How does a small protein hold on to a surface that is both greasy and strongly acidic? On this face of the transcriptional regulator CtsR, leucines and isoleucines lie among glutamates and an aspartate, so a binder must cover hydrocarbon without stranding charged groups away from water.

The target sequence is: MRFKNTSDHIEAYIKAILDQSGIVELQRSQLADTFQVVPSQINYVIKTRFTESRGYLVESKRGGGGYIRIGRIEFSSHHEMLRELLYSIGERVSQEIYEDILQLLVEQELMTKQEMNLLESVALDRVLGEEAPVVRANMLRQIIQEVDRKGK

The starting design, an 89-residue helical minibinder, is: RRRRRRRRYFREFWRVLRELFREIRRLGDRAILRFFRELFRGFFAGESIDDFLRLYRRYEPRVRRSPYFDFFRDIFQVFIYYYLRYYRR

Predicted complex (target, then binder):
Amino acid sequence: MRFKNTSDHIEAYIKAILDQSGIVELQRSQLADTFQVVPSQINYVIKTRFTESRGYLVESKRGGGGYIRIGRIEFSSHHEMLRELLYSIGERVSQEIYEDILQLLVEQELMTKQEMNLLESVALDRVLGEEAPVVRANMLRQIIQEVDRKGK
Amino acid sequence: RRRRRRRRYFREFWRVLRELFREIRRLGDRAILRFFRELFRGFFAGESIDDFLRLYRRYEPRVRRSPYFDFFRDIFQVFIYYYLRYYRR
Repeated sequence: MRFKNTSDHIEAYIKAILDQSGIVELQRSQLADTFQVVPSQINYVIKTRFTESRGYLVESKRGGGGYIRIGRIEFSSHHEMLRELLYSIGERVSQEIYEDILQLLVEQELMTKQEMNLLESVALDRVLGEEAPVVRANMLRQIIQEVDRKGK
Repeated sequence: RRRRRRRRYFREFWRVLRELFREIRRLGDRAILRFFRELFRGFFAGESIDDFLRLYRRYEPRVRRSPYFDFFRDIFQVFIYYYLRYYRR
């Protein structure tokens, strides 16, 4: 793995900058010169190692400088707990459990009590109808994702 | 008032579930993991103790040969104990 070892070094270099600054702005040519590789290998590393699924946002600026901007996606301090909750929720959520989960979010300071009261009021069985457990599950997943994001 | 008591019970029960799920994931047994994912999804859907027992009976023959059968049974018993304590239906 000569190609893999160099790619690992490029990845580690970018991560070191991200750990210090939170954001990286680099020209592909500058990275290629630093690691003595062709620019296509830089593109390969960015596309495979710095993905949204791995917690990164990548922005490419066309024209001008031809640079890449990489940042970490900012999640709440409770990201692991929220992810576990999302994995646990299936296709249906009862009204009772929906309300209990919103209360948990308030207790964790991810939601205000007024926000909880409003979100409970629109998710009652009598409001959502026969498909309420399914609609509540979809609503709850969206709510959890929204409270997990900072800076929106 | 029932909402306040239930909200406190959910917080404690969820902590138990998180710990159980971490243990189950560490085990690496796919059938046991699938069982507990279905069990937890059933809980969030508002299913009853009878539904949980039915699910257990369906999976038990499948996991009986597993070296982790005692762990599977013990974790299910822990789930049922805390469910009855906090969410008796």

All structures and outcomes here are computed predictions, untested by experiment. Each round mutates the running best and is judged against it.

Round 1 introduces R15V/F21H, and the result is a far better predicted binder. Neither position, both in the binder's first helix, steadily touches the target before or after. Elsewhere, binder Arg6 gains a salt bridge to target Glu99 and binder Phe10 reaches target Ile97, while other contacts lapse. These changes do not readily explain so large a gain. Both mutations are carried forward.

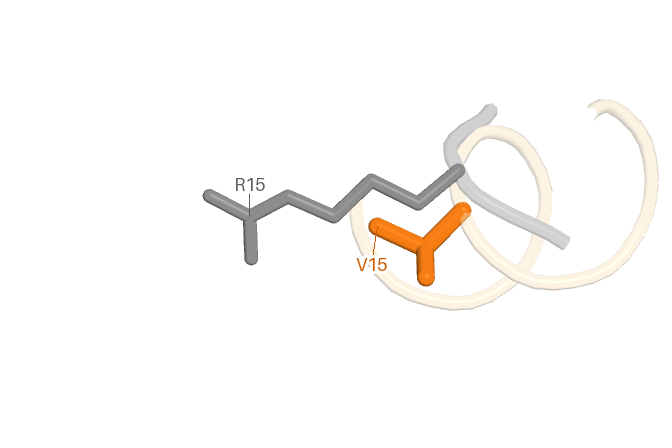
The site of R15V, with no target residue close enough to draw; close-ups show old side chains in gray, new ones in orange and target residues in blue. The close-ups each come from a single predicted structure, whose polar contacts are dashed; only those that persist from model to model count as bonds in the text.

Round 2 tries F44D, which is predicted to weaken binding severely. Phe44, in the binder's second helix, lies against target Ser88, Ile89, Ile97 and Ile101, and its backbone hydrogen-bonds to that of target Ser94. With aspartate, the binder cannot be placed reliably. Burying a carboxylate among isoleucines is probably costly, especially on an acidic target.

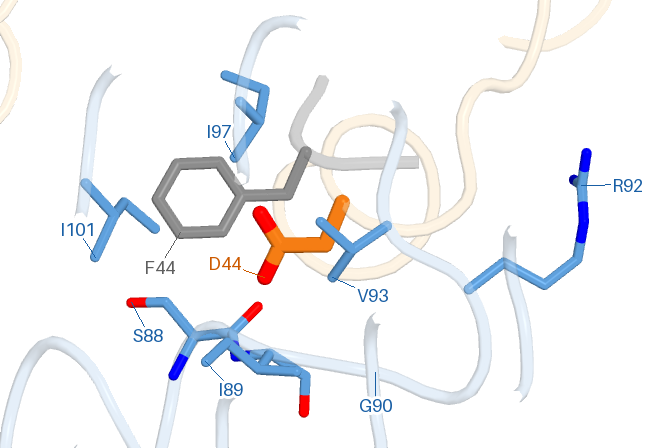
F44D beside target Ser88, Ile89, Ile97 and Ile101.

In round 3, F10V brings a large predicted loss. From the first helix, the binder's Phe10 spans target Ile97, Asp100, Ile101 and Leu104, and with valine no dependable binding arrangement emerges. Valine is nonpolar too, but presumably too short to cover this patch.

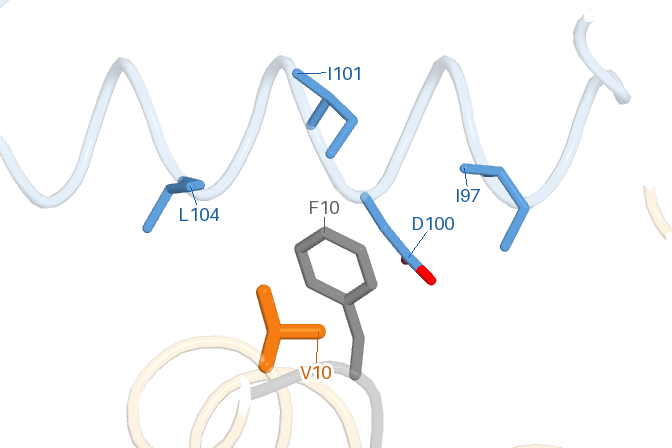
F10V with target Ile97, Asp100, Ile101 and Leu104.

Round 4 pairs W14L/F44V and gives a poorer predicted binder. Binder Trp14 rests against target Glu84 and Leu85, whereas leucine only grazes target Leu104. Binder Val44 keeps the backbone hydrogen bond but trades the isoleucines for target Val93, and the binder moves. Both side chains shrink, so either could be responsible.

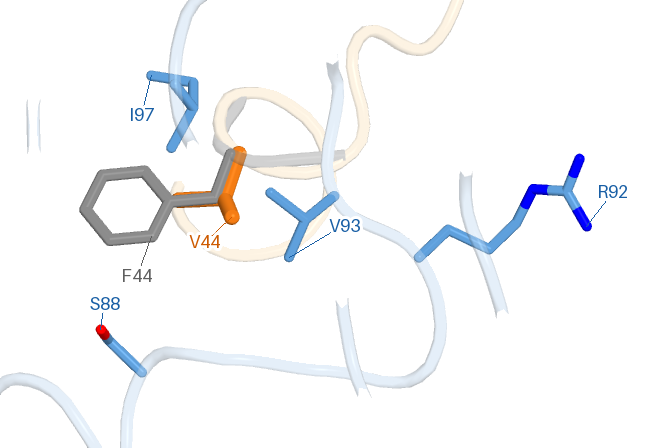
F44V near target Ser88, Arg92, Val93 and Ile97.

R7F, in round 5, is expected to help. Arg7, in the binder's first helix, forms a salt bridge with target Asp100 and touches Gln103. Phenylalanine gives up the charge pair but lies across target Asp100, Gln103, Leu104 and Glu107. Even acidic side chains have hydrocarbon stems, and covering these and the leucine seems worth more than one salt bridge. Phe7 joins the running best.

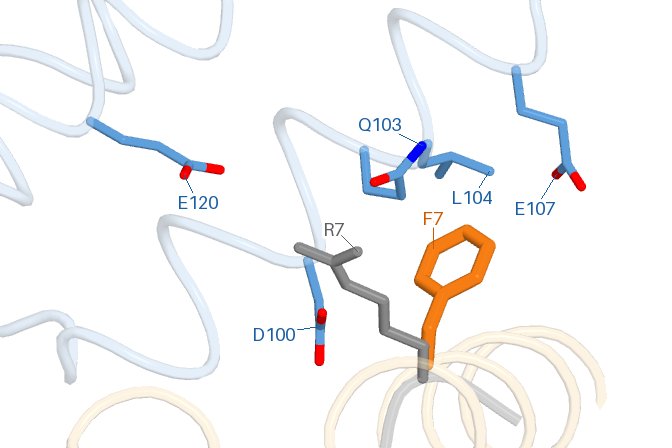
R7F among target Asp100, Gln103, Leu104, Glu107 and Glu120.

Round 6 combines W14F/E19W/R41H/S66T for a predicted gain. Binder Phe14 keeps tryptophan's contacts with target Glu84 and Leu85, loses Ser88 and adds Met81 and Leu104. In the second helix, where binder Arg41 meets only target Gly90, histidine also touches Ser88 and Ile89 and hydrogen-bonds to the backbone of target Tyr87. Binder positions 19 and 66 make no lasting target contact either way. The fit at 14 and 41 is a plausible cause, though no mutation can be credited alone. All four are kept.

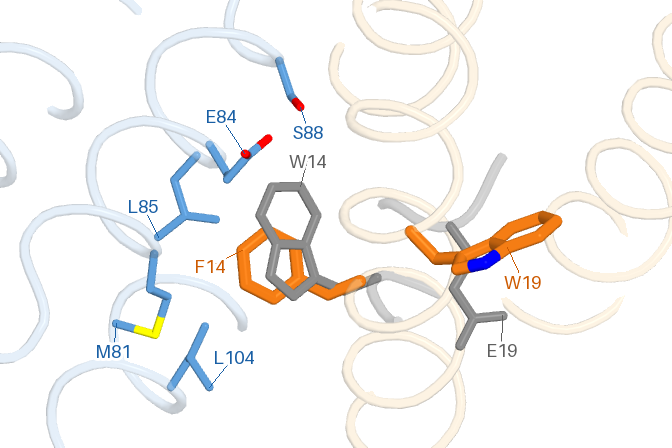
W14F and E19W, with target Met81, Glu84, Leu85, Ser88 and Leu104.

With F44R/A45G, round 7 yields a much poorer predicted binder. The mutations remove binder Phe44 from its nonpolar patch and the methyl group of binder Ala45 from target Arg92, and the modelled placement becomes uncertain. A positive charge apparently suits those isoleucines no better than a negative one, although glycine may also loosen the helix.

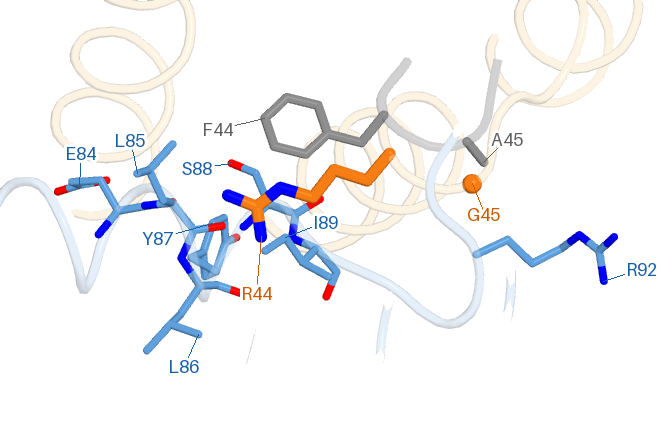
F44R and A45G near target Leu85, Ser88, Ile89 and Arg92.

Round 8 tests F44V alone, and it is expected to hurt badly. Binder Val44 retains the hydrogen bonds to target Ser94 and touches Val93 and Ile97, but misses Ser88, Ile89 and Ile101. The binder shifts, and its Phe14 and His41 lose contacts too. Taken with aspartate and arginine, this suggests that position 44 needs bulk as well as hydrophobicity.

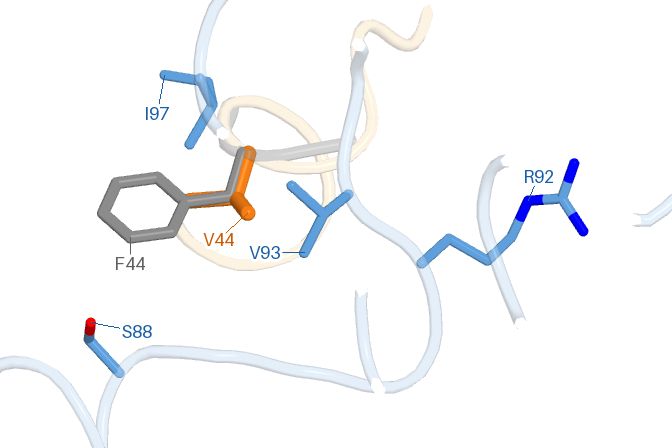
F44V with target Ser88, Arg92, Val93 and Ile97.

Round 9 makes F10L/R11S/H41R/Y81F, which together are predicted to weaken binding greatly. Binder Leu10 touches only target Asp100, abandoning the nonpolar residues beneath the old ring, and binder Ser11 loses arginine's salt bridge to target Glu107. In contrast, binder Arg41 reproduces histidine's contacts, and binder position 81 stays off the interface. Positions 10 and 11 are therefore the likelier causes.

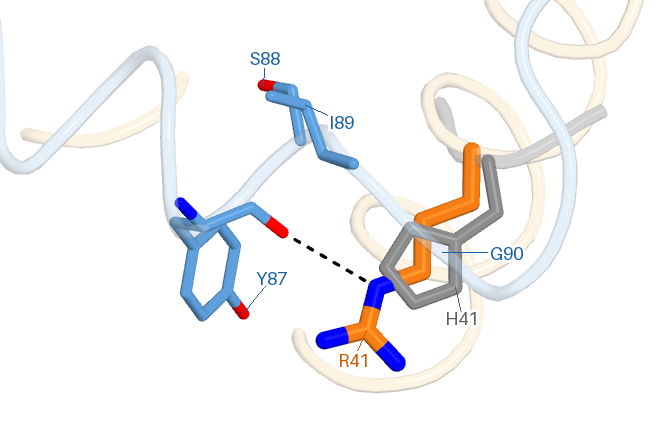
H41R beside target Tyr87, Ser88, Ile89 and Gly90.

Y86D follows in round 10, with a heavy predicted loss. Tyr86, in the binder's fourth helix, lies against target Glu96, Ile97 and Asp100, hydrogen-bonding to the backbone of the first two and to Asp100. Aspartate holds none of these contacts, and the binder repositions. It is probably both too short and repelled by the nearby acids.

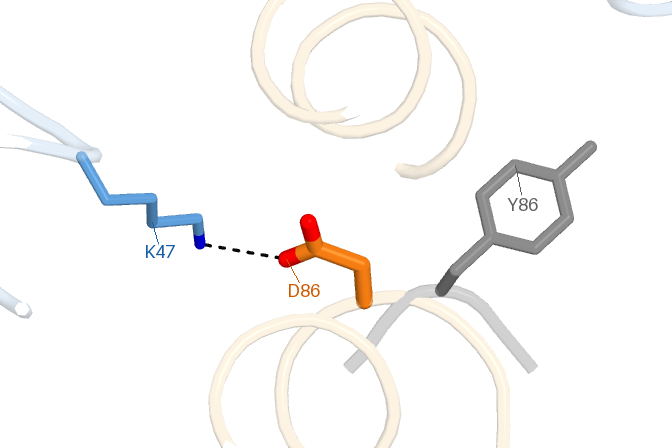
Y86D, with target Lys47 drawn.

Round 11 adds a single hydroxyl through F10Y, and the design is a far poorer predicted binder. Where binder Phe10 settles against target Ile97, Ile101 and Leu104, tyrosine leaves the complex without a trustworthy arrangement. The hydroxyl may find neither room nor a hydrogen-bonding partner there.

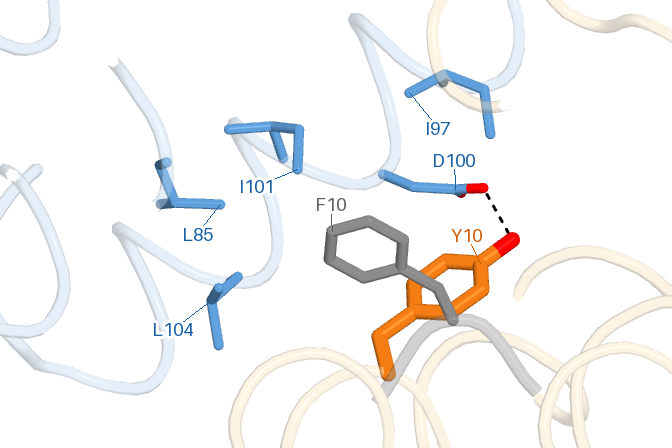
F10Y among target Leu85, Ile97, Asp100, Ile101 and Leu104.

In round 12, R6L is expected to hurt considerably. Arg6, in the binder's first helix, runs along target Glu96 and forms salt bridges with Glu99 and Asp100; the leucine variant has no reliable docking position. Unlike position 7, which reaches a leucine, this position faces only acids, so its positive charge is probably hard to replace.

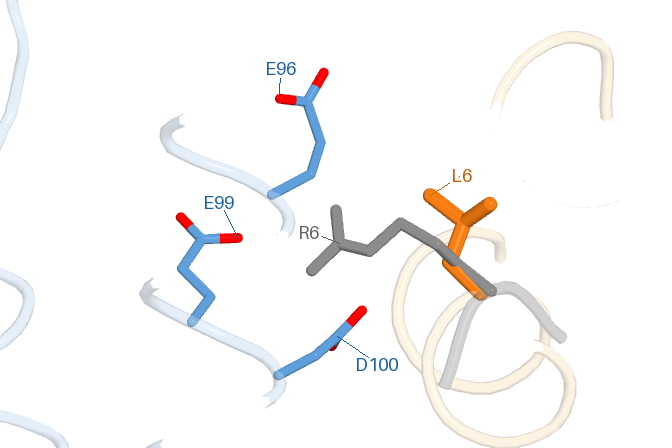
R6L facing target Glu96, Glu99 and Asp100.

Round 13 brings L17N, predicted to weaken binding sharply. Leu17, in the binder's first helix, merely brushes target Glu84 and Ser88, and asparagine makes no steady contact. Yet the binder shifts, and its Phe44 and Tyr86 each lose a hydrogen bond. The direct contacts explain little; leucine may support the binder's own fold, and asparagine is a poor helix former.

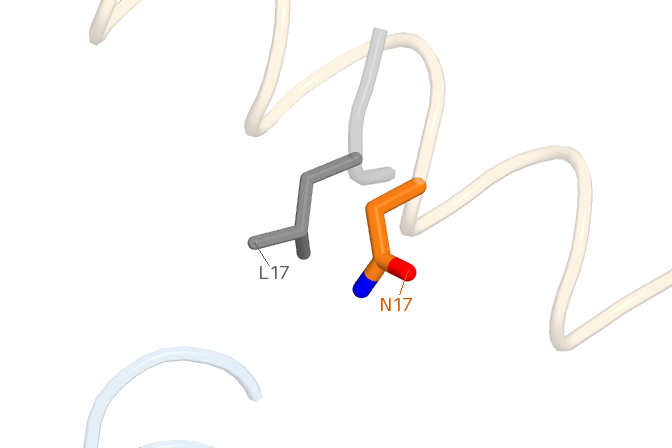
The site of L17N, with no target residue near enough to draw.

F10W, in round 14, makes a much poorer predicted binder. Binder Trp10 keeps target Asp100 and Ile101 but loses Ile97 and Leu104. The binder moves, breaking its Arg11 salt bridge to target Glu107 and switching its Arg6 from target Glu99 to Glu96. Since smaller, larger and more polar replacements all fare poorly, this spot seems closely matched to phenylalanine.

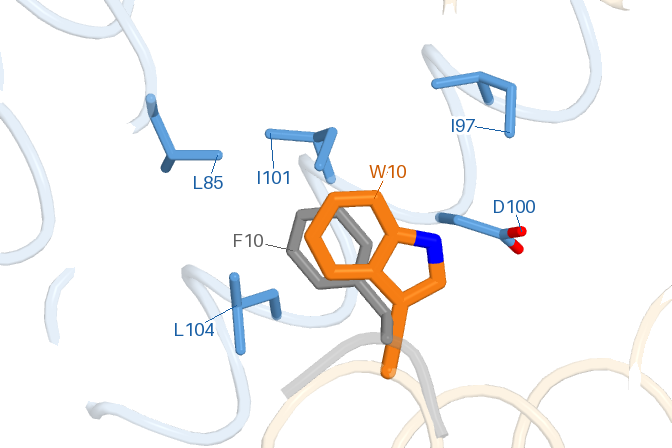
F10W with target Leu85, Ile97, Asp100, Ile101 and Leu104.

Round 15 introduces F40L, which is predicted to strengthen binding. Phe40, in the binder's second helix, only skims target Ser88, whereas leucine nestles against both target Tyr87 and Ser88. The smaller, branched side chain seems to fit better, even though binder Phe44 gives up target Ile89 and one hydrogen bond to Ser94. Leu40 is carried forward.

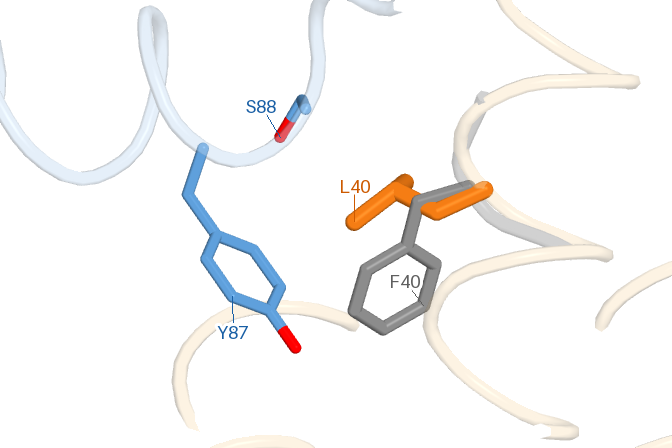
F40L beside target Tyr87 and Ser88.

Round 16 joins L33I/G46I, for a large predicted loss. Binder Leu33, in the second helix, lightly touches target Tyr87, and binder Gly46, in the following loop, lightly touches target Ser94. Neither isoleucine keeps a contact, and as the binder shifts its Arg18 leaves target Met81 and Glu84. Such faint contacts hardly explain the result; the loop may need glycine's backbone freedom.

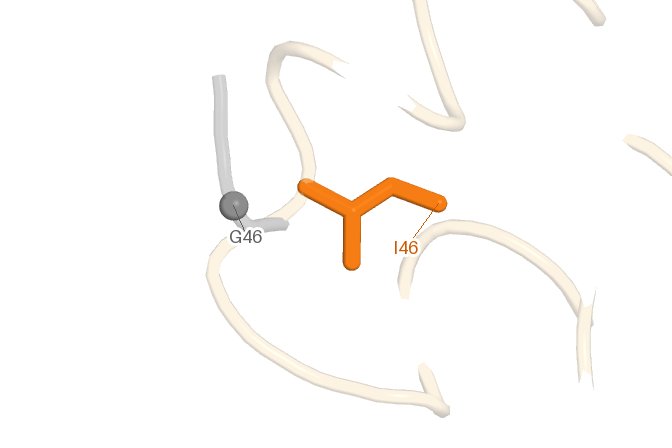
The site of G46I, with no target residue close enough to draw.

In round 17, R11N/L40F is expected to hurt. Binder Asn11 loses arginine's salt bridge to target Glu107 and just grazes Leu104. Binder Phe40 again only skims target Ser88, giving up target Tyr87. That reversal agrees with round 15, so the cost of losing Arg11 cannot be separated out.

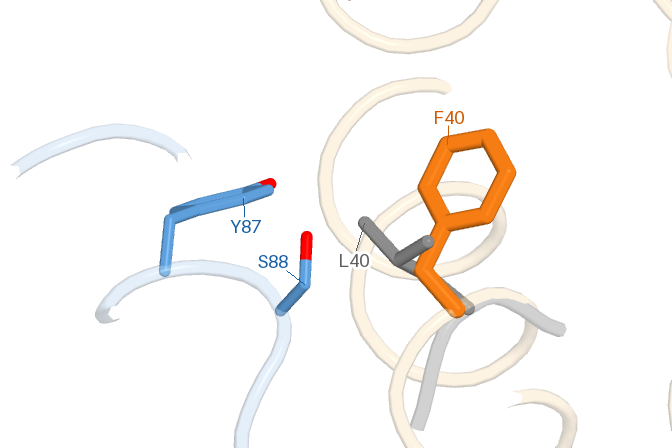
L40F next to target Tyr87 and Ser88.

Round 18 tries R6I/F7M, predicted to weaken binding substantially. Binder Ile6 touches target Asp100 but cannot form arginine's salt bridges, echoing R6L. Binder Met7 retains target Leu104 and Glu107 but not Asp100 or Gln103. The binder shifts, and its Arg3 loses a salt bridge to target Glu120. Either mutation could contribute.

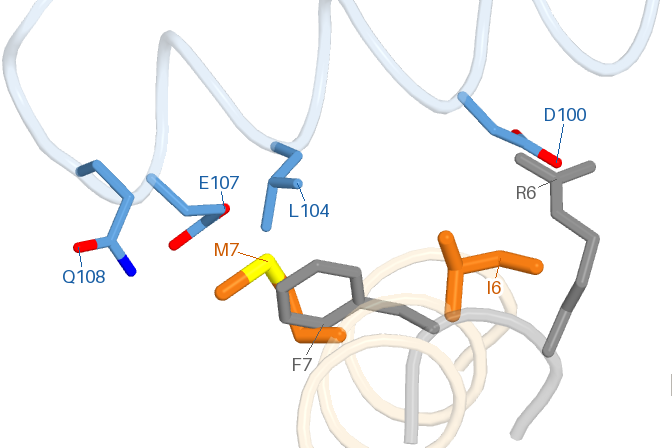
R6I and F7M near target Asp100, Leu104, Glu107 and Gln108.

The best design overall comes from round 15 and carries R7F/W14F/R15V/E19W/F21H/F40L/R41H/S66T. It is a far better predicted binder than the start, with a confidently modelled interface.

Its sequence is: RRRRRRFRYFREFFVVLRWLHREIRRLGDRAILRFFRELLHGFFAGESIDDFLRLYRRYEPRVRRTPYFDFFRDIFQVFIYYYLRYYRR

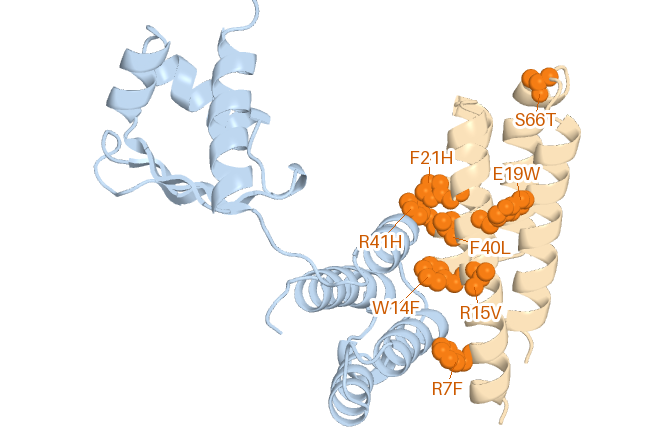
The final complex, with the target in pale blue, the binder in pale orange and side chains that differ from the start as orange spheres.

For this target, the predictions favor a nonpolar center bordered by positive charge. Binder Phe10 and Phe44 carry that center, covering target Ile97 and Ile101, with Phe10 also on Leu104. Binder Phe7 extends the cover toward target Gln103 and Glu107, Leu40 suits target Tyr87 and Ser88, and Tyr86 offers both a ring and hydrogen bonding near target Asp100. At the rim, the predictions favor binder Arg6 against target Glu99 and Asp100. Binder Arg11, Phe14 and His41 also make contacts, but their individual value is untested.

The changes to avoid, by these predictions, are shrinking or charging binder position 44, replacing the phenylalanine at 10 even with another aromatic, removing the charge at 6 and placing an acid at 86. Lightly contacting residues such as binder Leu17 also deserve caution, since they may hold the rest of the interface in place.